# A nanobody against a PqqD family protein

The surface this nanobody covers has two adjoining parts: a largely hydrophobic face of β-strands and, beside it, a patch of helix. The target is a PqqD family protein from an Alphaproteobacteria bacterium. All structures here are computer models, and every effect on binding is a prediction drawn from them, with nothing measured.

Target sequence: MALLRRNPDMTVTTLEDGTFVVDPSTQAIFYLDTLAGGVWTALAEPMSAADLEALLLDAFPDRPRDTIIADLTALLRSMTERGLLLTSSD

Starting nanobody: QVKLQQSGGGLVQPGGSLRLSCAASESVFFNYAWGWYRQAPGNQRELVATIINEALIIYADSVKGRFTISRDNAKNTVYLQMNNLEPGDTAVYYCNLQNIGLLRPPEDYWGQGTQVTVSS

Predicted starting complex, target first:
Amino acid sequence: MALLRRNPDMTVTTLEDGTFVVDPSTQAIFYLDTLAGGVWTALAEPMSAADLEALLLDAFPDRPRDTIIADLTALLRSMTERGLLLTSSD
Amino acid sequence: QVKLQQSGGGLVQPGGSLRLSCAASESVFFNYAWGWYRQAPGNQRELVATIINEALIIYADSVKGRFTISRDNAKNTVYLQMNNLEPGDTAVYYCNLQNIGLLRPPEDYWGQGTQVTVSS
Repeated sequence: MALLRRNPDMTVTTLEDGTFVVDPSTQAIFYLDTLAGGVWTALAEPMSAADLEALLLDAFPDRPRDTIIADLTALLRSMTERGLLLTSSD
Repeated sequence: QVKLQQSGGGLVQPGGSLRLSCAASESVFFNYAWGWYRQAPGNQRELVATIINEALIIYADSVKGRFTISRDNAKNTVYLQMNNLEPGDTAVYYCNLQNIGLLRPPEDYWGQGTQVTVSS
């Protein structure tokens, strides 16, 4: 079972318009919307994708569950591909 | 679809200054970043500067202290003020709007390019 965690090399900046993550090695900037911000916050400690899903379904009870599940799946793939999140075995 | 129109550029002696402009055909959402990139012959395109707003600006190390990026939201325009130009700054400069959202559609927009030549 893989655990997800924040890439510790990323710099986080919270501005009036929202939260932004900067990769200092590429200088790329990423905007975190509400769901992505929730994922980032939850990963203050490593978690599995399944545990993240359960947490976010509980945290956003007013959102359709199928929408949260689909968006989270795509979001975790994107964040991992961009290096914002790291994975580790067991 | 957004169109980016660049202006400015040209030939300048070392130590000189130029100001580049790039205007968008429509309003820019907050989840887009303005950027300036440059490409010299035989090299890969490289980032020069990126701006979200006055509180989040990134410069390449090679231009820090010499170049200033700024934006005018009312005019949908980004600027690059280039001071103390060096021959190594010679390149085609491109402005760019990049969707910085994590679930973004593939809609990055590029200007047409502006030649900057620094030579004595």

Numbering is sequential along each chain, with no antibody scheme applied. At the start, the binder's CDR2 lies across target F20, V22, Q27 and I29 on the strands. In CDR3, binder I100 forms a backbone-to-backbone hydrogen bond with target Y31, while binder L102 and L103 reach the helix carrying target A74, L75, S78, M79 and R82. Each round edits the baseline, meaning the best design so far.

## Round 1: R104K

With R104K the modelled interface is essentially unchanged, so the baseline stays. Arginine and lysine at this CDR3 position are both positive, and both only graze target R82. Elsewhere, binder I58 loses touch with target V22 at no evident cost.

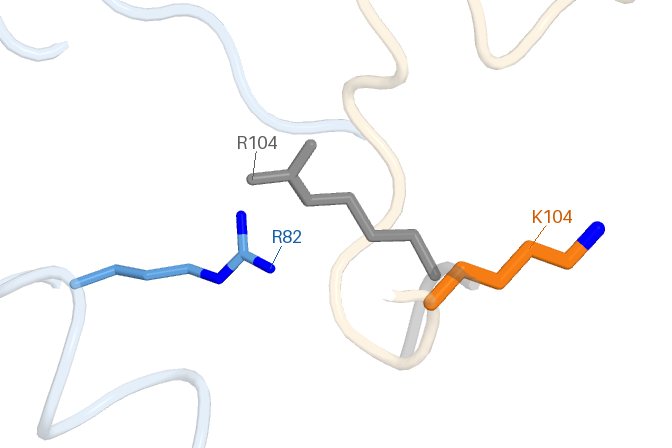
Binder R104K beside target R82, with the old side chain in gray, the new one in orange and target residues in blue. The close-ups each come from a single predicted structure, whose polar contacts are dashed; a bond that most other predictions lack is treated as absent in the text.

## Round 2: A55G

A55G improves the modelled interface and becomes the baseline. This CDR2 residue only brushes target L15 before and after, but nearby binder N53 gains a hydrogen bond to target D17. Glycine allows backbone angles that alanine disfavors, which may let the loop settle differently.

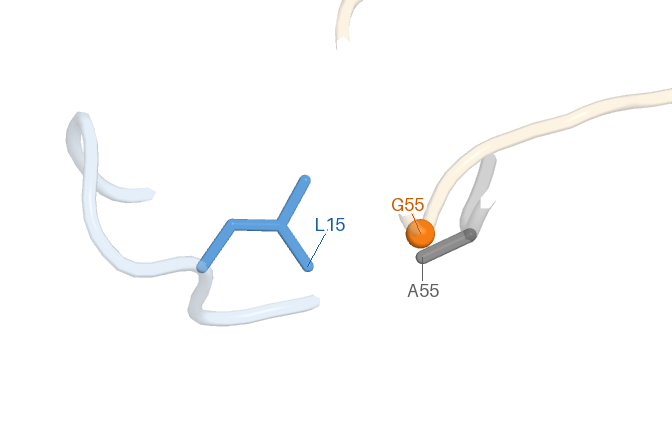
Binder A55G next to target L15.

## Round 3: Y32E

Y32E makes the modelled interface deteriorate sharply, leaving no reliable pose, and is dropped. This CDR1 tyrosine has no consistent contact with the target, so contacts do not explain the loss. Its ring may support the binder's own loops in a way a charged glutamate cannot.

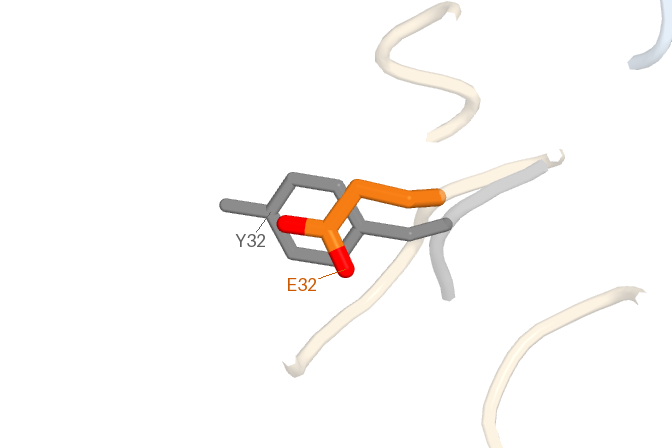
Binder Y32E, with no target residue near enough to draw.

## Round 4: I52L

The modelled interface deteriorates with I52L, and isoleucine stays. In CDR2, I52 rests on target F20 and I29, whereas leucine keeps only F20. Binder F30 also parts from target Y31. The two side chains are equally large and hydrophobic, so the position of the branch probably matters.

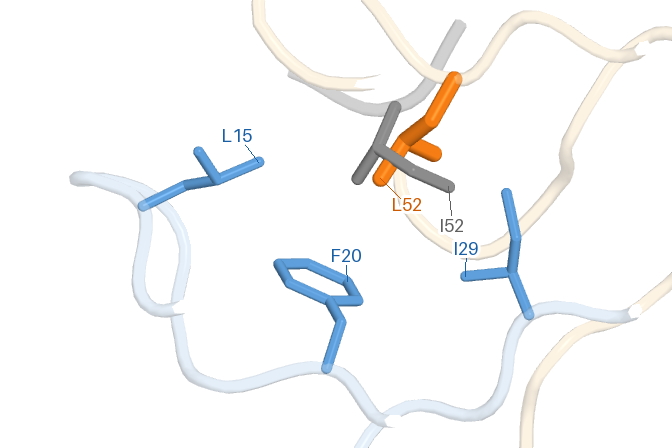
Binder I52L among target L15, F20 and I29.

## Round 5: N53G+L102F

Under N53G+L102F the modelled interface deteriorates severely, and neither edit is kept. No dependable pose emerges. In the baseline, binder N53 hydrogen-bonds to target D17, and binder L102 nestles among target F30, L75, M79, R82 and L84. Glycine removes the bonding side chain and a phenyl ring may overfill that pocket, but the two effects cannot be separated.

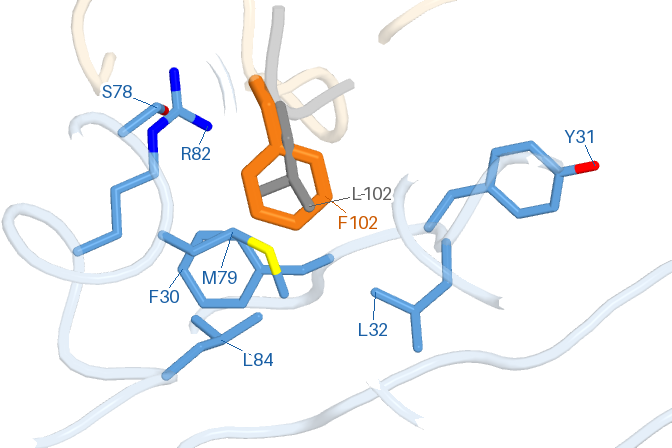
Binder L102F amid target F30, Y31, L32, S78, M79, R82 and L84.

## Round 6: I58A

I58A brings a large deterioration in the modelled interface and is discarded. Isoleucine at this CDR2 position lies against target Q27 and I29, and with alanine the binder has no convincing placement. A methyl group is presumably too short to cover this part of the strands.

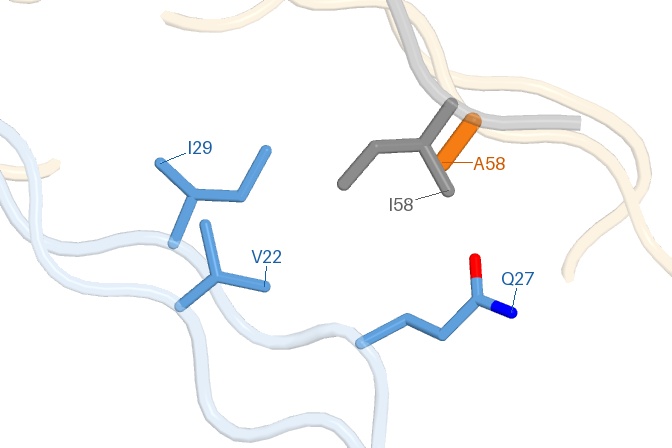
Binder I58A facing target V22, Q27 and I29.

## Round 7: I100Q+G101I

With I100Q+G101I the modelled interface deteriorates, and the baseline holds. Glutamine keeps the backbone bond to target Y31, but trades isoleucine's packing on target F20, I29 and Y31 for contact with target F30 and a hydrogen bond to target R82. Binder I101 merely skims target Y31.

Binder N31 moves onto target F20 and Y31, while the links from binder N53 to target D17 and binder I58 to target Q27 disappear. The new contacts apparently fail to repay the lost ones, though either edit could be responsible.

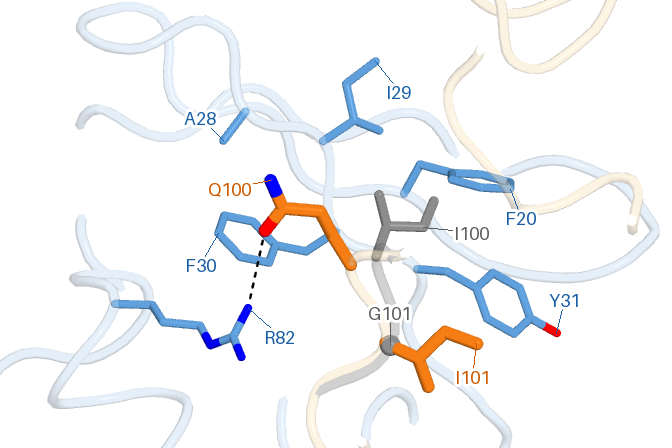
Binder I100Q+G101I near target F20, I29, F30, Y31 and R82.

## Round 8: G55L+L56I

The modelled interface deteriorates steeply with G55L+L56I, so both edits are set aside. Binder L55 now presses on target L15. At binder position 56, leucine covers target F20 and I29, while isoleucine keeps F20 and exchanges I29 for T13 and L15. Binder L102 also picks up target L32. Added contact is evidently no guarantee of a better fit, and losing I29 or the glycine's flexibility may matter more.

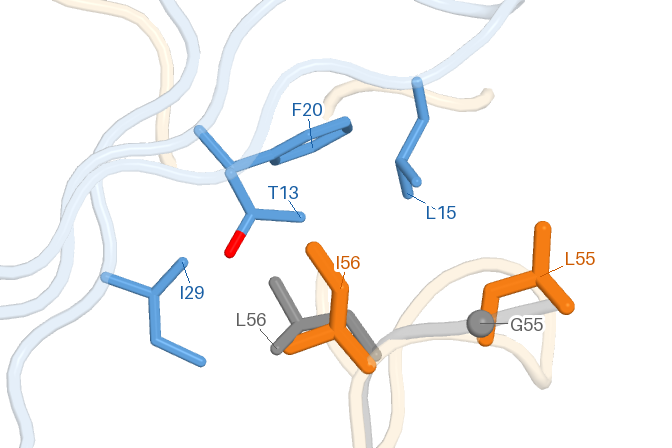
Binder G55L+L56I with target T13, L15, F20 and I29.

## Round 9: L56I+I58L

L56I+I58L causes the modelled interface to deteriorate and is not carried forward. The pose shifts: binder I56 meets target L15, D17 and F20, and position 58 leaves target Q27 and I29 for T13. Binder Y37 and Q98 gain hydrogen bonds to the backbone of target Q27 and I29, respectively, but binder F30, L47 and I52 each lose a contact. All three CDR2 side chains at 52, 56 and 58 have now come off target I29, a plausible source of the loss.

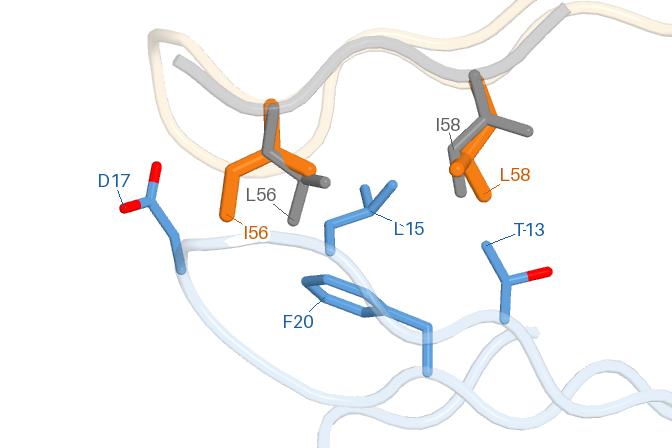
Binder L56I+I58L with target T13, L15, D17 and F20, the old binder superposed on the new pose.

## Round 10: N31Y+G101R

N31Y+G101R improves the modelled interface, and the pair enters the baseline. In CDR1, the new tyrosine lightly touches target Y31, where asparagine had no lasting contact. Binder R101, like the glycine before it, only grazes target Y31 and R82. Binder I100 gains target F30, and the bond from binder N53 to target D17 goes, so that bond seems dispensable. These small changes neither explain the gain well nor assign it to one edit.

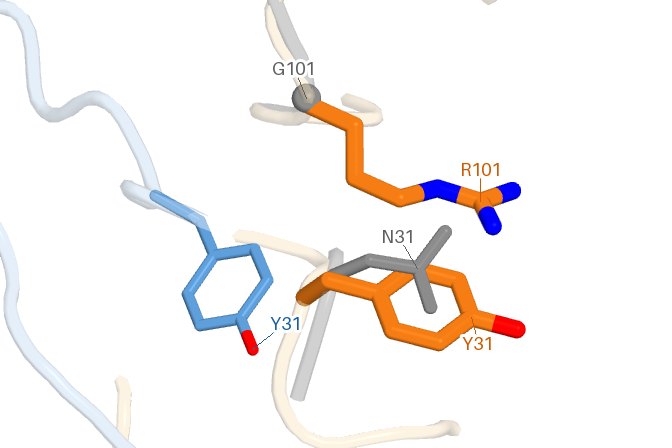
Binder N31Y+G101R beside target Y31.

## Round 11: I58L+I100T

The modelled interface improves with I58L+I100T, which becomes the baseline. Binder L58 covers target V22, Q27 and I29 just as isoleucine does, unlike its behavior alongside L56I. Binder T100 gives up packing on target F20 and Y31 but retains I29, F30 and the backbone bond to Y31.

Binder Y31 now settles against target Y31, and the backbone of binder Y59 hydrogen-bonds to target Q27. Threonine is β-branched like isoleucine but smaller, so it may hold a strand-like backbone while leaving its neighbors room. The credit belongs to the pair.

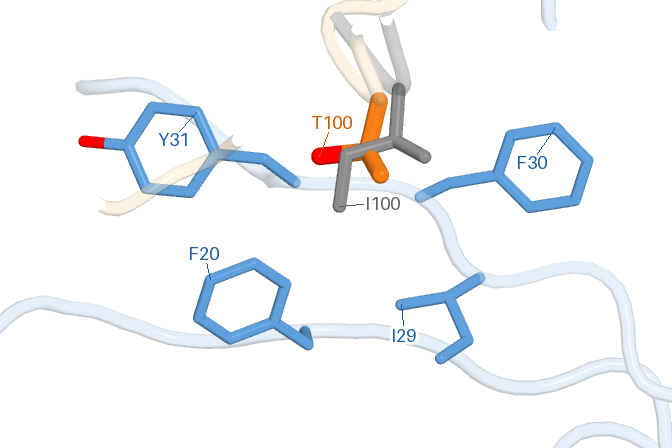
Binder I100T against target F20, I29, F30 and Y31.

## Round 12: Y32E+I52L

Combining Y32E+I52L, the modelled interface deteriorates greatly, and the baseline is retained. Binder position 32 has no regular target contact with either side chain, and L52 again misses target I29. Binder F30 loses target F20, and binder Y59 its bond to target Q27. Both edits were unfavorable alone, and the intervening gains do not rescue them together.

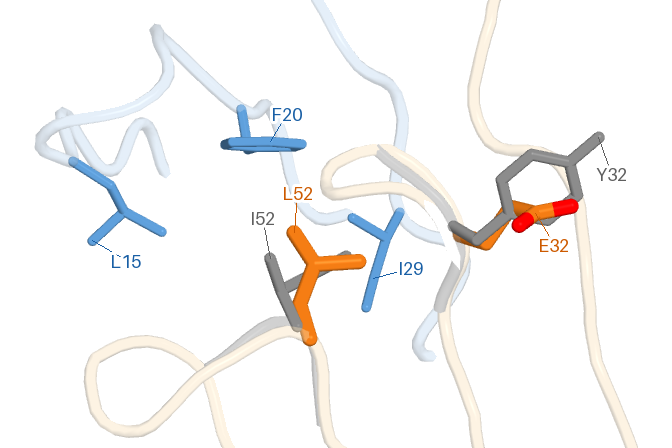
Binder Y32E+I52L, shown with target L15, F20 and I29.

## Round 13: L102P

L102P makes the modelled interface deteriorate, so leucine remains. Proline preserves the backbone hydrogen bond to target S78 and the contact with target L75, but no longer reaches target F30, M79 or L84. Binder T100 gains a bond to the backbone of target Y31. The compact ring probably leaves too much of the hydrophobic pocket empty.

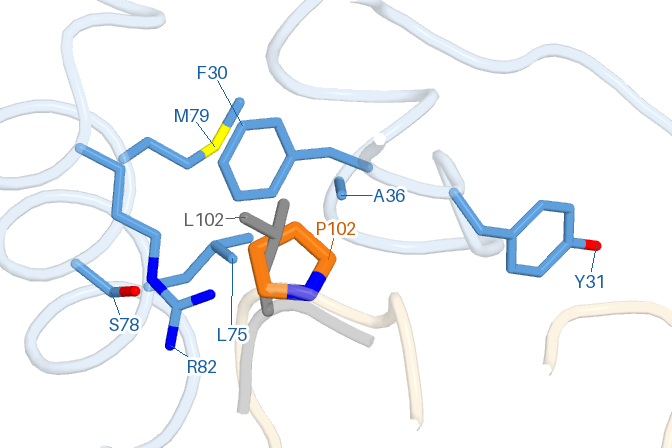
Binder L102P among target F30, Y31, A36, L75, S78, M79 and R82.

## Round 14: T100N

With T100N the modelled interface deteriorates heavily, and threonine is kept. Asparagine still touches target F30 and hydrogen-bonds to the backbone of target I29, but loses the packing on I29 and the backbone pairing with target Y31. Binder Y59 lets go of target Q27, and binder L102 of target L84. New contacts from binder Y31 to target F20 and binder R101 to target R82 do not compensate. Lacking a β-branch, asparagine may hold this stretch of CDR3 less well.

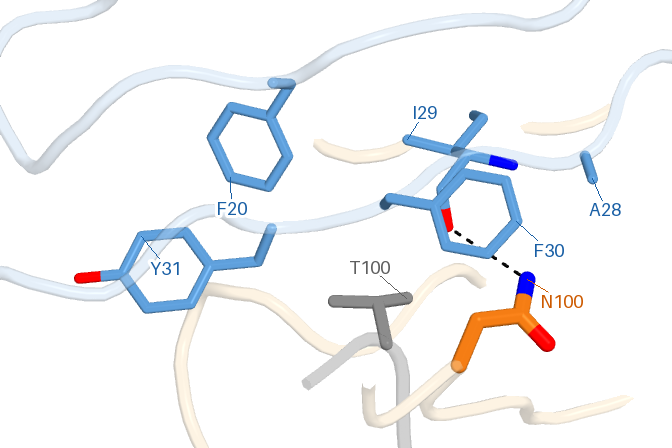
Binder T100N alongside target F20, A28, I29, F30 and Y31.

## Round 15: P106V

P106V leaves the modelled interface about level and is not adopted. Neither residue at this CDR3 position stays in contact with the target, and the loop seems not to depend on this proline's rigidity.

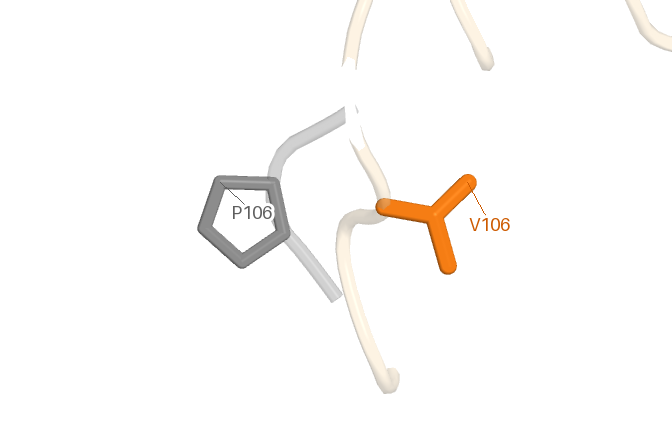
Binder P106V, with the old binder superposed on the new pose and no target residue close enough to show.

## Round 16: F30R+T100Y

A large deterioration of the modelled interface follows F30R+T100Y, and the baseline stands. Binder F30 lies on target D17, F20 and Y31, whereas arginine finds no stable partner. Binder Y100 keeps the backbone bond to target Y31 but moves its packing from target I29 and F30 to F20 and Y31.

Binder Y31, L56 and L58 each lose a contact, although the backbone of binder R104 gains a bond to target R82. Removing one aromatic ring and crowding in another could each contribute.

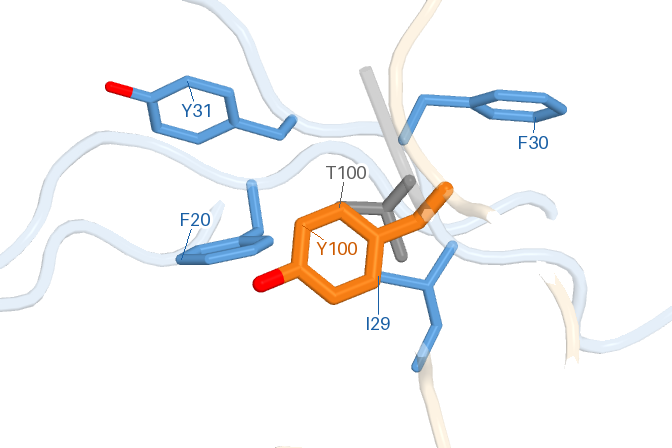
Binder F30R+T100Y, shown with target F20, I29, F30 and Y31.

## Round 17: N53S+G55E

N53S+G55E makes no appreciable difference to the modelled interface, so the baseline is unchanged. Serine brushes target L15 as asparagine does. Glutamate rests against L15, which glycine hardly reaches, and binder L56 gains L15 too. Position 55 can therefore carry a sizeable side chain, at least in this pairing, but the extra contact brings no predicted benefit.

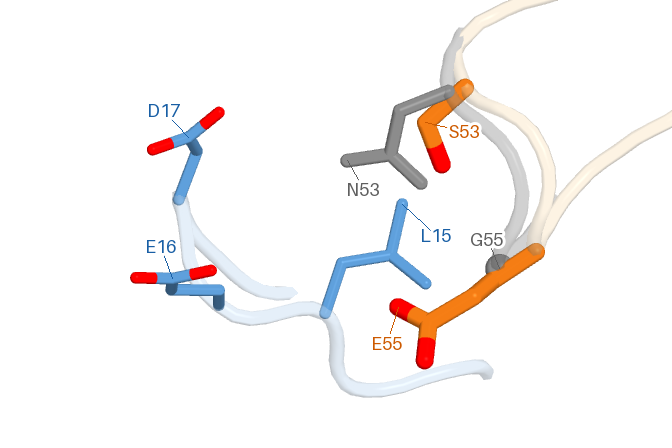
Binder N53S+G55E near target L15, E16 and D17.

## Round 18: I52W

The modelled interface deteriorates drastically with I52W, and the edit is dropped. Tryptophan keeps target F20 and spreads over target L15 and D17 but, like leucine, loses target I29. Binder F30 comes off target D17 and F20, suggesting that the bulky indole takes its space.

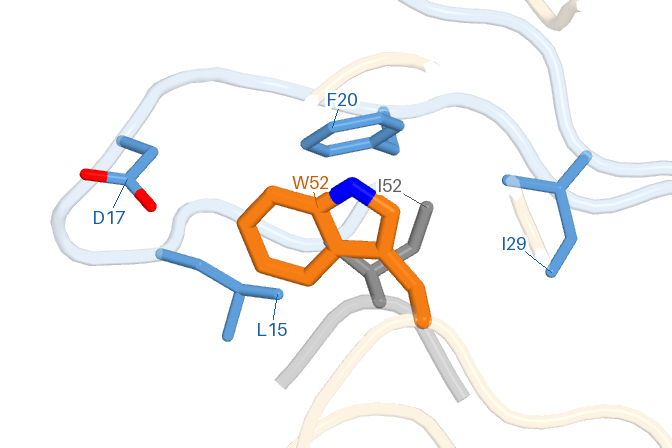
Binder I52W with target L15, D17, F20 and I29.

## The best design

The best design is the baseline from round 11, carrying N31Y+A55G+I58L+I100T+G101R. Its modelled interface is confidently predicted and greatly improved over the start. In this model, binder R101 also forms a salt bridge with target D33.

Final nanobody: QVKLQQSGGGLVQPGGSLRLSCAASESVFFYYAWGWYRQAPGNQRELVATIINEGLILYADSVKGRFTISRDNAKNTVYLQMNNLEPGDTAVYYCNLQNTRLLRPPEDYWGQGTQVTVSS

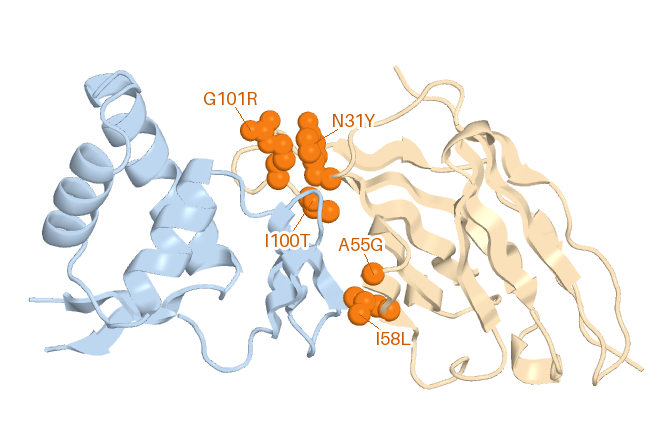
The final complex, with the target in pale blue, the binder in pale orange and the side chains that differ from the start as orange spheres.

## What this target wants from a binder

On the strands, the predictions favor medium-sized aliphatic side chains gathered around target F20, V22 and I29. That means isoleucine at binder 52, leucine at 56, and leucine or isoleucine at 58. Binder 100 fares best with a β-branched residue that touches target I29 while its backbone pairs with target Y31.

Toward the helix, they favor leucine at binder 102, filling the pocket of target F30, L75, M79 and L84. The best model also has aromatic rings at binder 30 and 31 against target Y31, and arginine at binder 101 opposite target D33, though none of these is tested alone.

The predictions argue against leucine or tryptophan at binder 52, alanine at 58, asparagine at 100, proline at 102, and glutamate in place of binder Y32, even though that tyrosine makes no steady target contact. Binder 104 and 106, and 53 and 55 together, tolerate some variation. Above all, avoid trading away coverage of target I29, since contacts gained elsewhere never make up for it in these models.